Stepwise redesign of a nanobody interface on the target E_1r26

The target in this section is E_1r26, and the binder is a nanobody, a single antibody domain of 120 residues. Structures and outcomes alike are computed, by scoring interfaces that were themselves modelled, and none is measured. Residues are numbered sequentially along each chain shown.

Target sequence: MARPSNVKPSPHVIKSLEELREATASNRISVIVFTHPDSKRSKEIKEKLKKLAEEFPDVDIYLVDTSTNPEAREWYNITSVPTFVIEKGGEPLGEVKGPDIDKLRETLDELLARLEHHHHHH
Starting binder sequence: EVQLVESGGGLVQAGGSLRLSCAASGFTFSNYSHTWYRQAPGKEREWVAAINPNDKPVYADSVKGRFTISRDNSKNTVYLQMNSLKPEDTAVYYCNVGEYGSGPGAETYWGQGTQVTVSS

Backbone model:
Amino acid sequence: MARPSNVKPSPHVIKSLEELREATASNRISVIVFTHPDSKRSKEIKEKLKKLAEEFPDVDIYLVDTSTNPEAREWYNITSVPTFVIEKGGEPLGEVKGPDIDKLRETLDELLARLEHHHHHH
Amino acid sequence: EVQLVESGGGLVQAGGSLRLSCAASGFTFSNYSHTWYRQAPGKEREWVAAINPNDKPVYADSVKGRFTISRDNSKNTVYLQMNSLKPEDTAVYYCNVGEYGSGPGAETYWGQGTQVTVSS
């Protein structure tokens, strides 16, 4: 599934591993959020993710329900939910396990600073 | 020292086939995901195919059914078999291997690329 380069800053629901790999191959930072409908911790973070998407307009957030996307869960070896996987251009950048949005925010801040430093100082 | 070396590129007529190799040295690849990317002149680099440690492949829609990714762990080598090649497959093909780390602690490696040119 191809997207315009102007993807909006909001959580996007992913329905397959192939869709996920295509979406996260962009040159923007992608946060992949693995969830499960039976996980209270996963449900509790959804409102926080909307706020996070507004806070980081240069970051795309994708939601992957592991109960309907077993191939994506297995591809990424997800053993607990929620788990946040961070990629750019399909390349790994980091991972945060558990519902720790503050840790995710700190991780994104550091990753964006690394990228801004390289882009603005070259 | 970790190195990835791509090989197998070349000039081929449309409808033809090529097999790309990505050979690793300096560590064993069996526990990592491997990804083939490609970049045509004037275009962004795009994901092509990937294979995880359990040998589960995934393909971009544009190559599904034509390309096959595979791995030979005894040779630390990943292959991309490209069949039914089209001019739009013309690009430099890159091998990438990566591992996620906690927080911002990922580790990745890239090869230097191999050129594939498909003439009509």
């Amino acid at each position: 599934m191809a997207r315009p380069s102007n993807v909006k800053p909001s959580p996007h629901v992913i329905k397959s591993l192939e869709e996920l790999r295509e979406a996260t191959a962009s040159n923007r930072i992608s946060v992949i959020v693995f969830t499960h409908p039976d996980s209270k911790r996963s449900k509790e973070i959804k409102e926080k993710l909307k706020k996070l998407a507004e806070e980081f307009p240069d970051v795309d957030i994708y939601l992957v329900d592991t109960s309907t996307n077993p191939e994506a869960r297995e591809w990424y070896n997800i053993t607990s939910v929620p788990t946040f996987v961070i990629e750019k251009g399909g390349e790994p950048l980091g991972e945060v396990k558990g519902p720790d949005i503050d840790k995710l925010r700190e991780t994104l801040d550091e990753l964006l600073a690394r990228l801004e430093h390289h882009h603005h100082h070259h | 020292e970790v190195q990835l070396v791509e090989s197998g590129g070349g000039l081929v007529q449309a409808g033809g086939s090529l097999r790309l190799s990505c050979a690793a040295s300096g560590f064993t690849f069996s526990n990592y995901s491997h990804t083939w990317y490609r970049q045509a002149p004037g275009k962004e680099r795009e994901w092509v195919a990937a294979i995880n440690p359990n040998d589960k492949p995934v393909y971009a829609d544009s190559v599904k059914g034509r390309f096959t990714i595979s791995r030979d762990n005894s040779k630390n080598t990943v292959y991309l078999q490209m069949n039914s090649l089209k001019p739009e497959d013309t690009a430099v093909y890159y091998c990438n291997v990566g591992e996620y780390g906690s927080g911002p602690g990922a580790e990745t490696y890239w090869g230097q690329g191999t050129q594939v040119t498909v003439s009509s």

In its modelled pose, the starting design uses two surfaces. CDR3 lies along the target strand residues E91 to E95. Binder Y100 packs on target Y76, V85, E87, P92 and E95 and hydrogen-bonds to E87, while binder G101 and G103 pair backbone to backbone with E95. Next to them, binder P104 reaches the target helix residues T107, E110 and L111. CDR2 and the nearby framework cover a second helical patch: binder A50, N52 and V58 pack on target W75, W47 packs on R21, and K64 forms a salt bridge with E18. Each step below alters the incumbent, the best design so far, and a replacement is kept only if the altered design is predicted to be better.

The first step makes two replacements, K56→Y in CDR2 and P104→Y in CDR3. In the incumbent, K56 only grazes target W75, whereas P104 packs on T107, E110 and L111 and makes a backbone hydrogen bond to R114. Together the replacements are predicted to diminish binding, and the incumbent stays. Y56 in fact gains packing on target L17, E71, E74 and W75, and Y104 keeps its packing and adds a hydrogen bond to E110. However, the backbone bond to R114 disappears, as does the pairing of binder G103 with E95. Those losses may outweigh the new contacts, but the step cannot say which tyrosine is responsible.

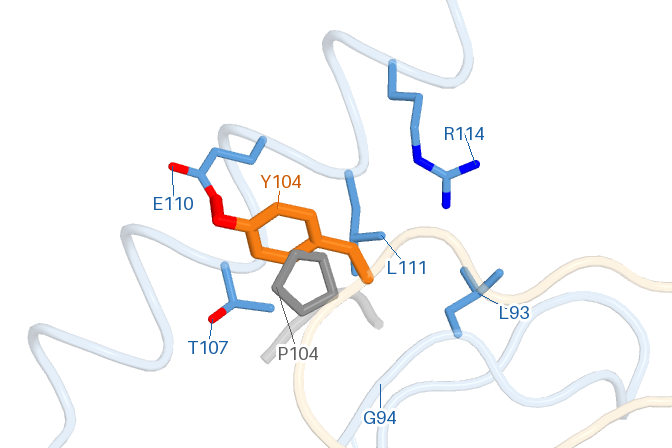
Close-up of P104→Y near target T107, E110, L111 and R114, with the old side chain in gray, the new one in orange and the target's residues in blue. Here and below, any dashes link polar atoms that lie close in one sampled model; the description keeps to bonds found in a majority of the models.

The next step is G103→K in CDR3. G103 has no side chain to offer, and its contribution is the backbone pairing with target E95. The modelled interface deteriorates badly, so the replacement is dropped. K103 of the binder loses that pairing and comes only marginally near target L93, while Y100 gives up its packing on V85 and E87. A likely reason is size: a long side chain seems hard to fit where the loop runs close to the strand.

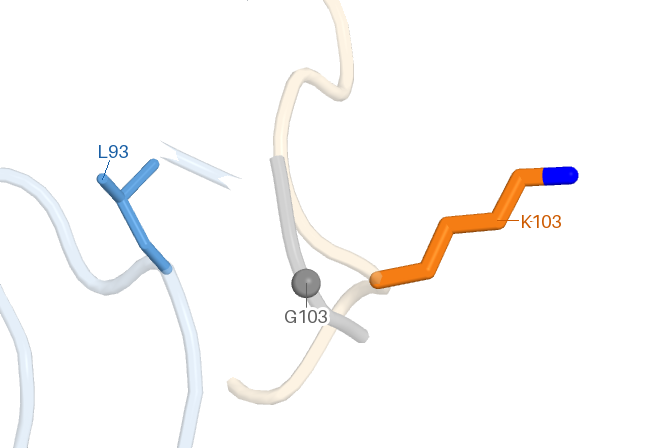
Close-up of G103→K near target L93, with the old binder laid onto the new pose.

Attention moves to Y100→A, also in CDR3. This tyrosine has the broadest set of contacts in the starting design, packing on target Y76, V85, E87, P92 and E95 and hydrogen-bonding to E87. Its replacement is computed to be severely unfavorable, and the incumbent is unchanged. The variant yields no reliable placement on the target, so there are no new contacts to interpret. The inference is that alanine is too small to fill the space left by the aromatic ring.

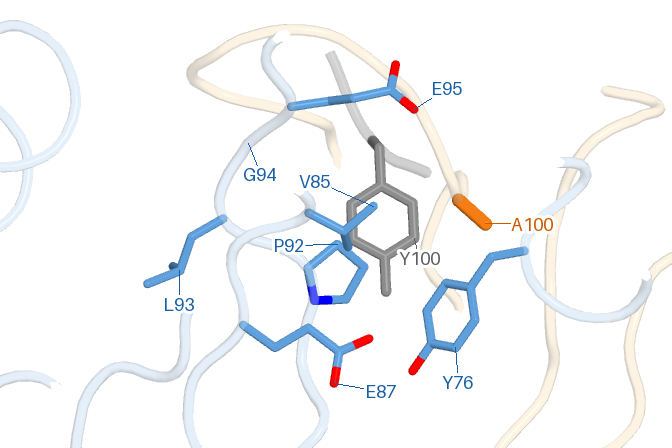
Close-up of Y100→A near target Y76, V85, E87, P92 and E95, with the variant laid onto the earlier design's pose.

Position 56 in CDR2 returns alone, with K56→L. The lysine still does little beyond grazing target W75. This time the modelled interface improves, and L56 is carried forward. The leucine packs on target E74 and W75, and the neighbouring binder W47 also reaches A25. A greasy side chain probably suits the broad aromatic face of W75 better than a charged one does.

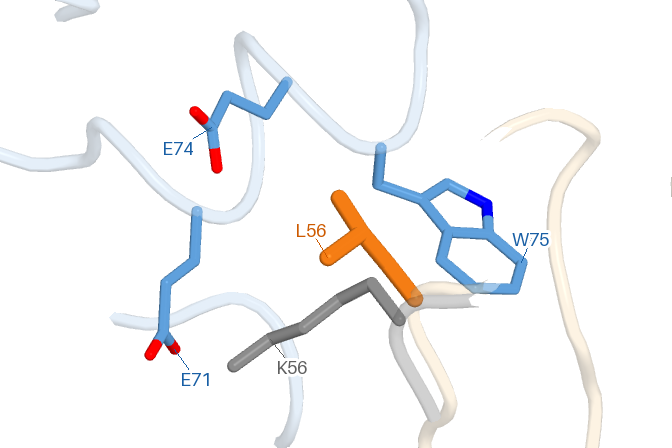
Close-up of K56→L near target E71, E74 and W75.

Y100→H then tests a smaller, more polar ring at the central CDR3 position, where the tyrosine packs on target Y76, V85, E87 and P92 and hydrogen-bonds to E87. The replacement is predicted to be highly damaging, and Y100 remains. Again the model finds no dependable pose. Histidine is aromatic, but it is probably too small and polar to cover V85 and P92 as tyrosine does.

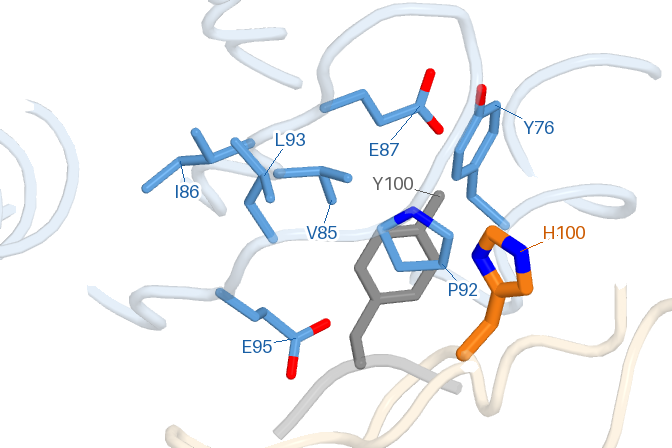
Close-up of Y100→H near target Y76, V85, E87 and P92, with the variant laid onto the earlier design's pose.

Two CDR3 replacements come next, E99→K and S102→D. Neither old residue does much: E99 sits at the edge of target P92, and S102 at the edge of E95. The pair is computed to be favorable, and both enter the incumbent. K99 touches P92 no more than E99 did, while D102 forms a salt bridge with target K103. Opposite charges make that bridge a plausible gain, although the two replacements arrive together and the credit cannot be divided here.

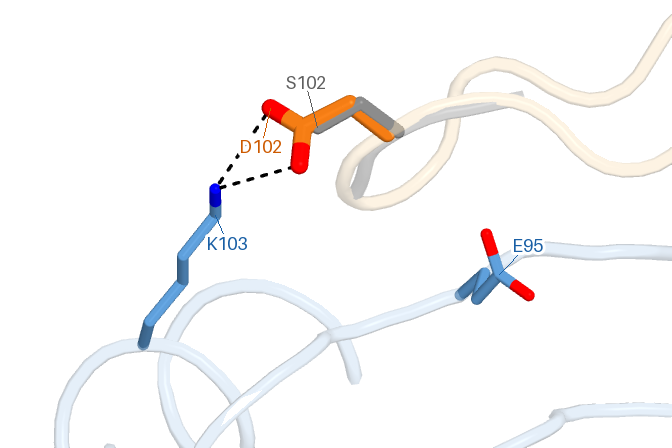
Close-up of S102→D near target E95 and K103.

G98→L lies at the start of the same loop, where the glycine merely brushes target P92. Its effect is predicted to be strongly damaging, so G98 is retained. L98 does pack on P92, but binder T108 loses its own packing on that proline. The bulkier side chain may crowd its neighbours, yet the listed contacts alone do not account for so large a loss.

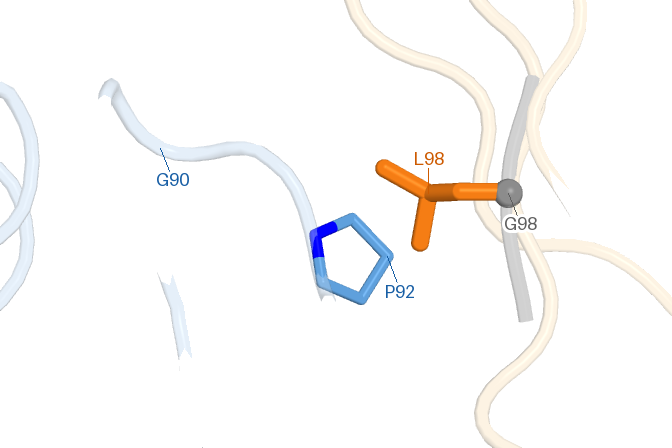
Close-up of G98→L near target G90 and P92.

Position 103 is revisited with G103→I, which again puts the backbone pairing with target E95 at stake. The replacement is computed to be unfavorable, and the glycine stays. I103 packs on target T107, but the pairing with E95 is gone, along with the salt bridge from D102 to target K103 and the packing of P104 on E110 and L111. As with lysine, the added bulk probably shifts the loop.

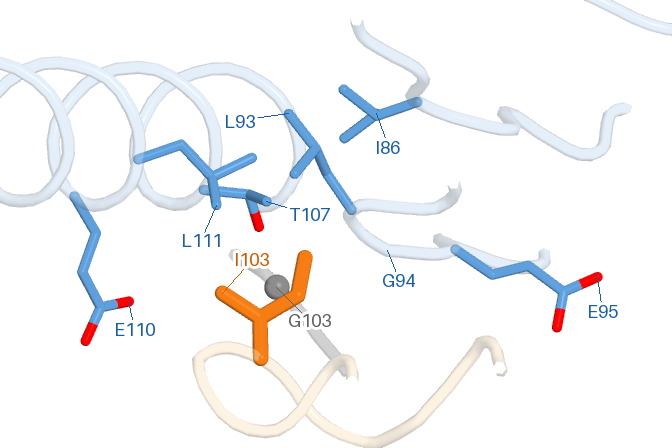
Close-up of G103→I near target E95, T107, E110 and L111, with the old binder laid onto the new pose.

A further step combines Y100→K with G103→N. At stake are the tyrosine's packing on target Y76, V85, E87 and P92, its hydrogen bond to E87, and the backbone pairing of G103 with E95. The combination is predicted to diminish binding greatly, and neither replacement is kept. K100 finds a salt bridge with E95 and a hydrogen bond to the backbone of Y76, while N103 only skirts L93 and G94. The bridge from D102 to target K103 is also lost. One new charge pair apparently does not make up for the lost ring contacts and backbone pairing, though the two replacements cannot be judged separately.

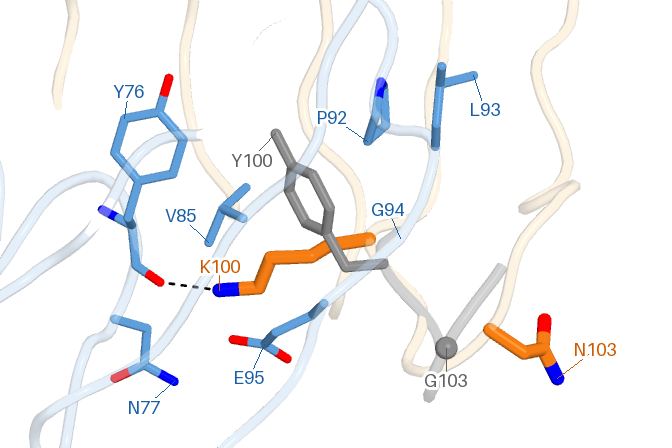
Close-up of Y100→K and G103→N near target Y76, V85, P92 and E95.

In CDR1, S33→R replaces a small serine that just meets target W75. The modelled interface improves, and R33 is carried forward. The arginine packs on W75, forms a salt bridge with target E87 and hydrogen-bonds to the backbone of G90. It also lies near the like-charged R21, and L56 no longer packs on W75. The attraction between R33 and the acidic E87 plausibly outweighs these costs.

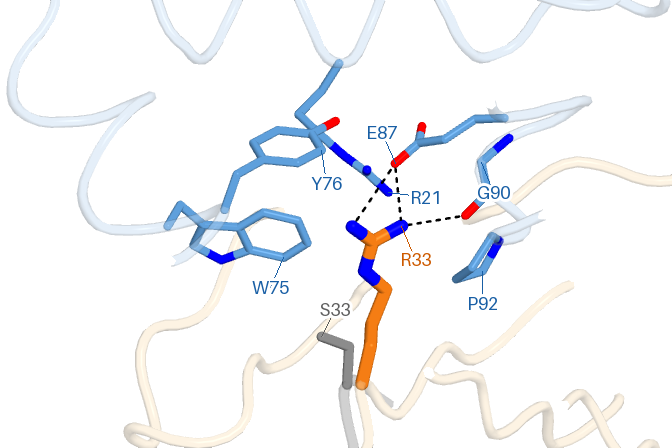
Close-up of S33→R near target R21, W75, E87 and G90.

D102→S then undoes one of the earlier CDR3 replacements, removing the salt bridge with target K103. It is predicted to be tolerated, with almost no net change, and the incumbent keeps D102. S102 hydrogen-bonds to K103 instead, while Y100 loses its packing on Y76. A polar partner for the lysine may be enough here, so the bridge is probably not the main source of the earlier gain.

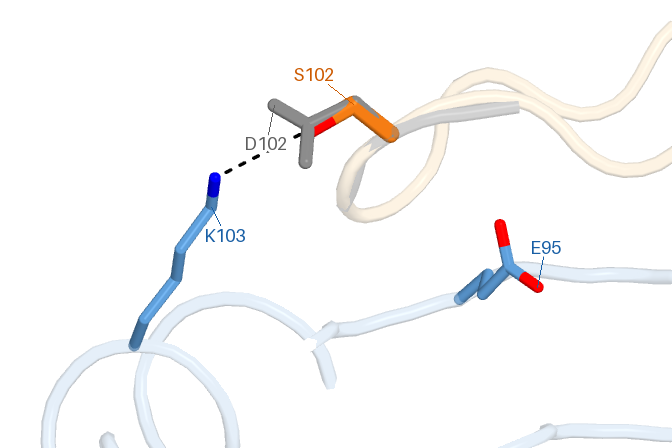
Close-up of D102→S near target E95 and K103.

G101→Y tests the other CDR3 glycine that pairs backbone to backbone with target E95. The replacement is computed to be unfavorable and is not kept. Here the pairing survives, and binder G105 even gains a similar one with L93. Yet the new side chain makes no listed contact with the target, Y37 loses its hydrogen bond to the backbone of E91, and W47 no longer packs on A25. The likely reason is bulk that disturbs its surroundings without earning a contact of its own.

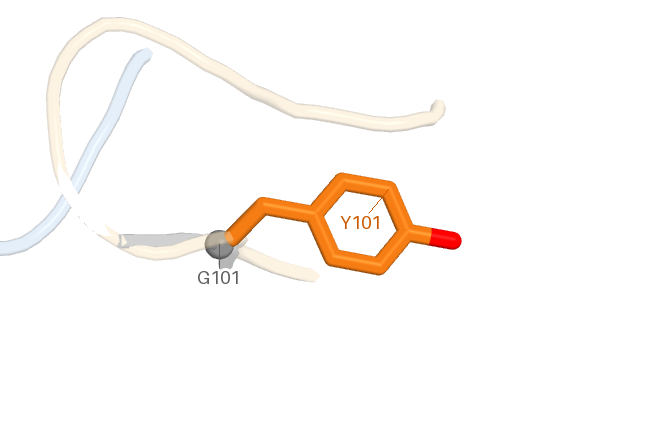
Close-up of G101→Y, where no target residue is close enough to be drawn.

Y100→F removes only the hydroxyl group from the central tyrosine, which at this stage packs on target Y76, V85, E87, P92, G94 and E95 and hydrogen-bonds to E87. The prediction barely moves, and Y100 stays in the incumbent. F100 gives up the hydrogen bond and the packing on Y76 but holds the other contacts. This suggests that the large aromatic ring matters more than the hydroxyl.

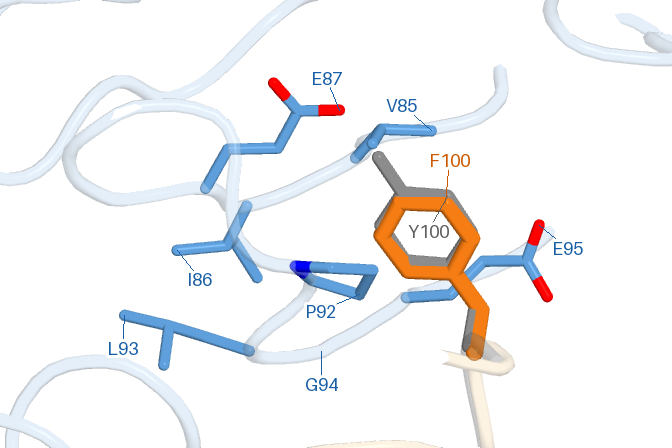
Close-up of Y100→F near target V85, E87, P92, G94 and E95.

In CDR2, A50→F enlarges a small residue that packs on target W75. The modelled interface deteriorates sharply, and the alanine remains. F50 still packs on W75 and adds G90, but Y100 loses its packing on Y76. The space beside W75 is probably too tight for a second large ring.

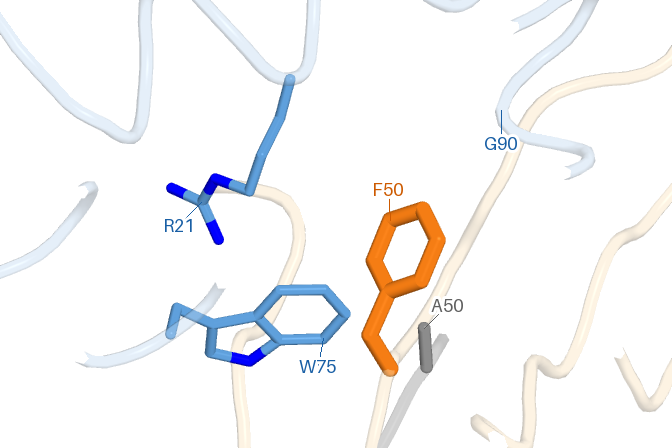
Close-up of A50→F near target R21, W75 and G90.

A50→D tries a charged side chain at the same place. It too is predicted to be damaging, though less severely, and A50 stays. D50 packs on W75 and forms a salt bridge with target R21, but Y37 loses its hydrogen bond to the backbone of E91 and W47 its packing on A25. The new bridge seems not to repay what is lost around it.

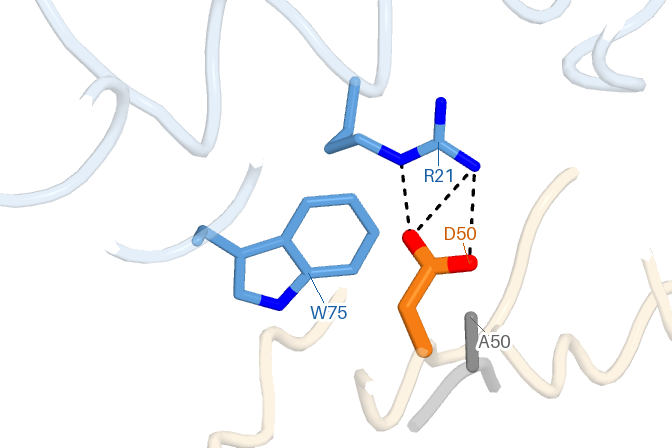
Close-up of A50→D near target R21 and W75.

The best design is therefore the incumbent left by the S33→R step. It carries S33→R, K56→L, E99→K and S102→D, and is predicted to be far better than the starting design.

Final binder sequence: EVQLVESGGGLVQAGGSLRLSCAASGFTFSNYRHTWYRQAPGKEREWVAAINPNDLPVYADSVKGRFTISRDNSKNTVYLQMNSLKPEDTAVYYCNVGKYGDGPGAETYWGQGTQVTVSS

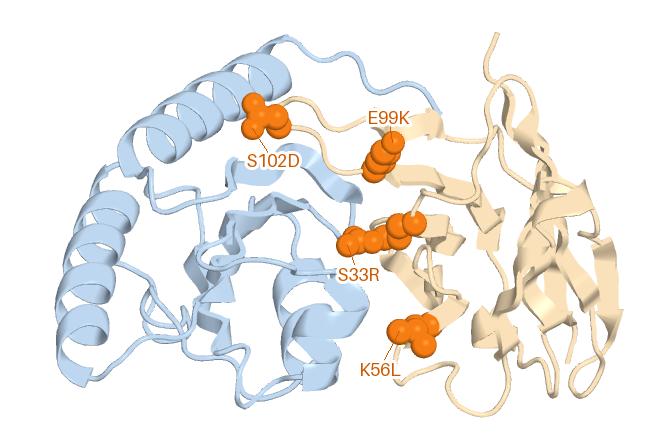
The whole final complex, with the target in pale blue, the binder in pale orange and the side chains that differ from the start as orange spheres.

Taken together, the predictions favor a binder that lays a slim CDR3 along target residues E91 to E95 and anchors it with a large aromatic side chain at position 100. Tyrosine and phenylalanine serve about equally well there, while alanine and histidine fail; lysine also fails, though only alongside a change at 103. Glycine is preferred at 98, 101 and 103, where every larger side chain tried is predicted to cost binding, with the asparagine at 103 tested only in company. Around W75, the predictions favor a hydrophobic leucine at 56 and a small alanine at 50, where both a bulky ring and an acid do worse. A positive charge at 33 suits the acidic E87. Position 102 needs only a polar group facing target K103, as aspartate and serine come out alike. The value of lysine at 99 remains open, as it was never tested alone, and so does that of proline at 104, whose only replacement came paired with another. The patterns to avoid are bulk in the tight CDR3 turns and new polar contacts bought at the expense of the aromatic anchor or the backbone pairing with E95.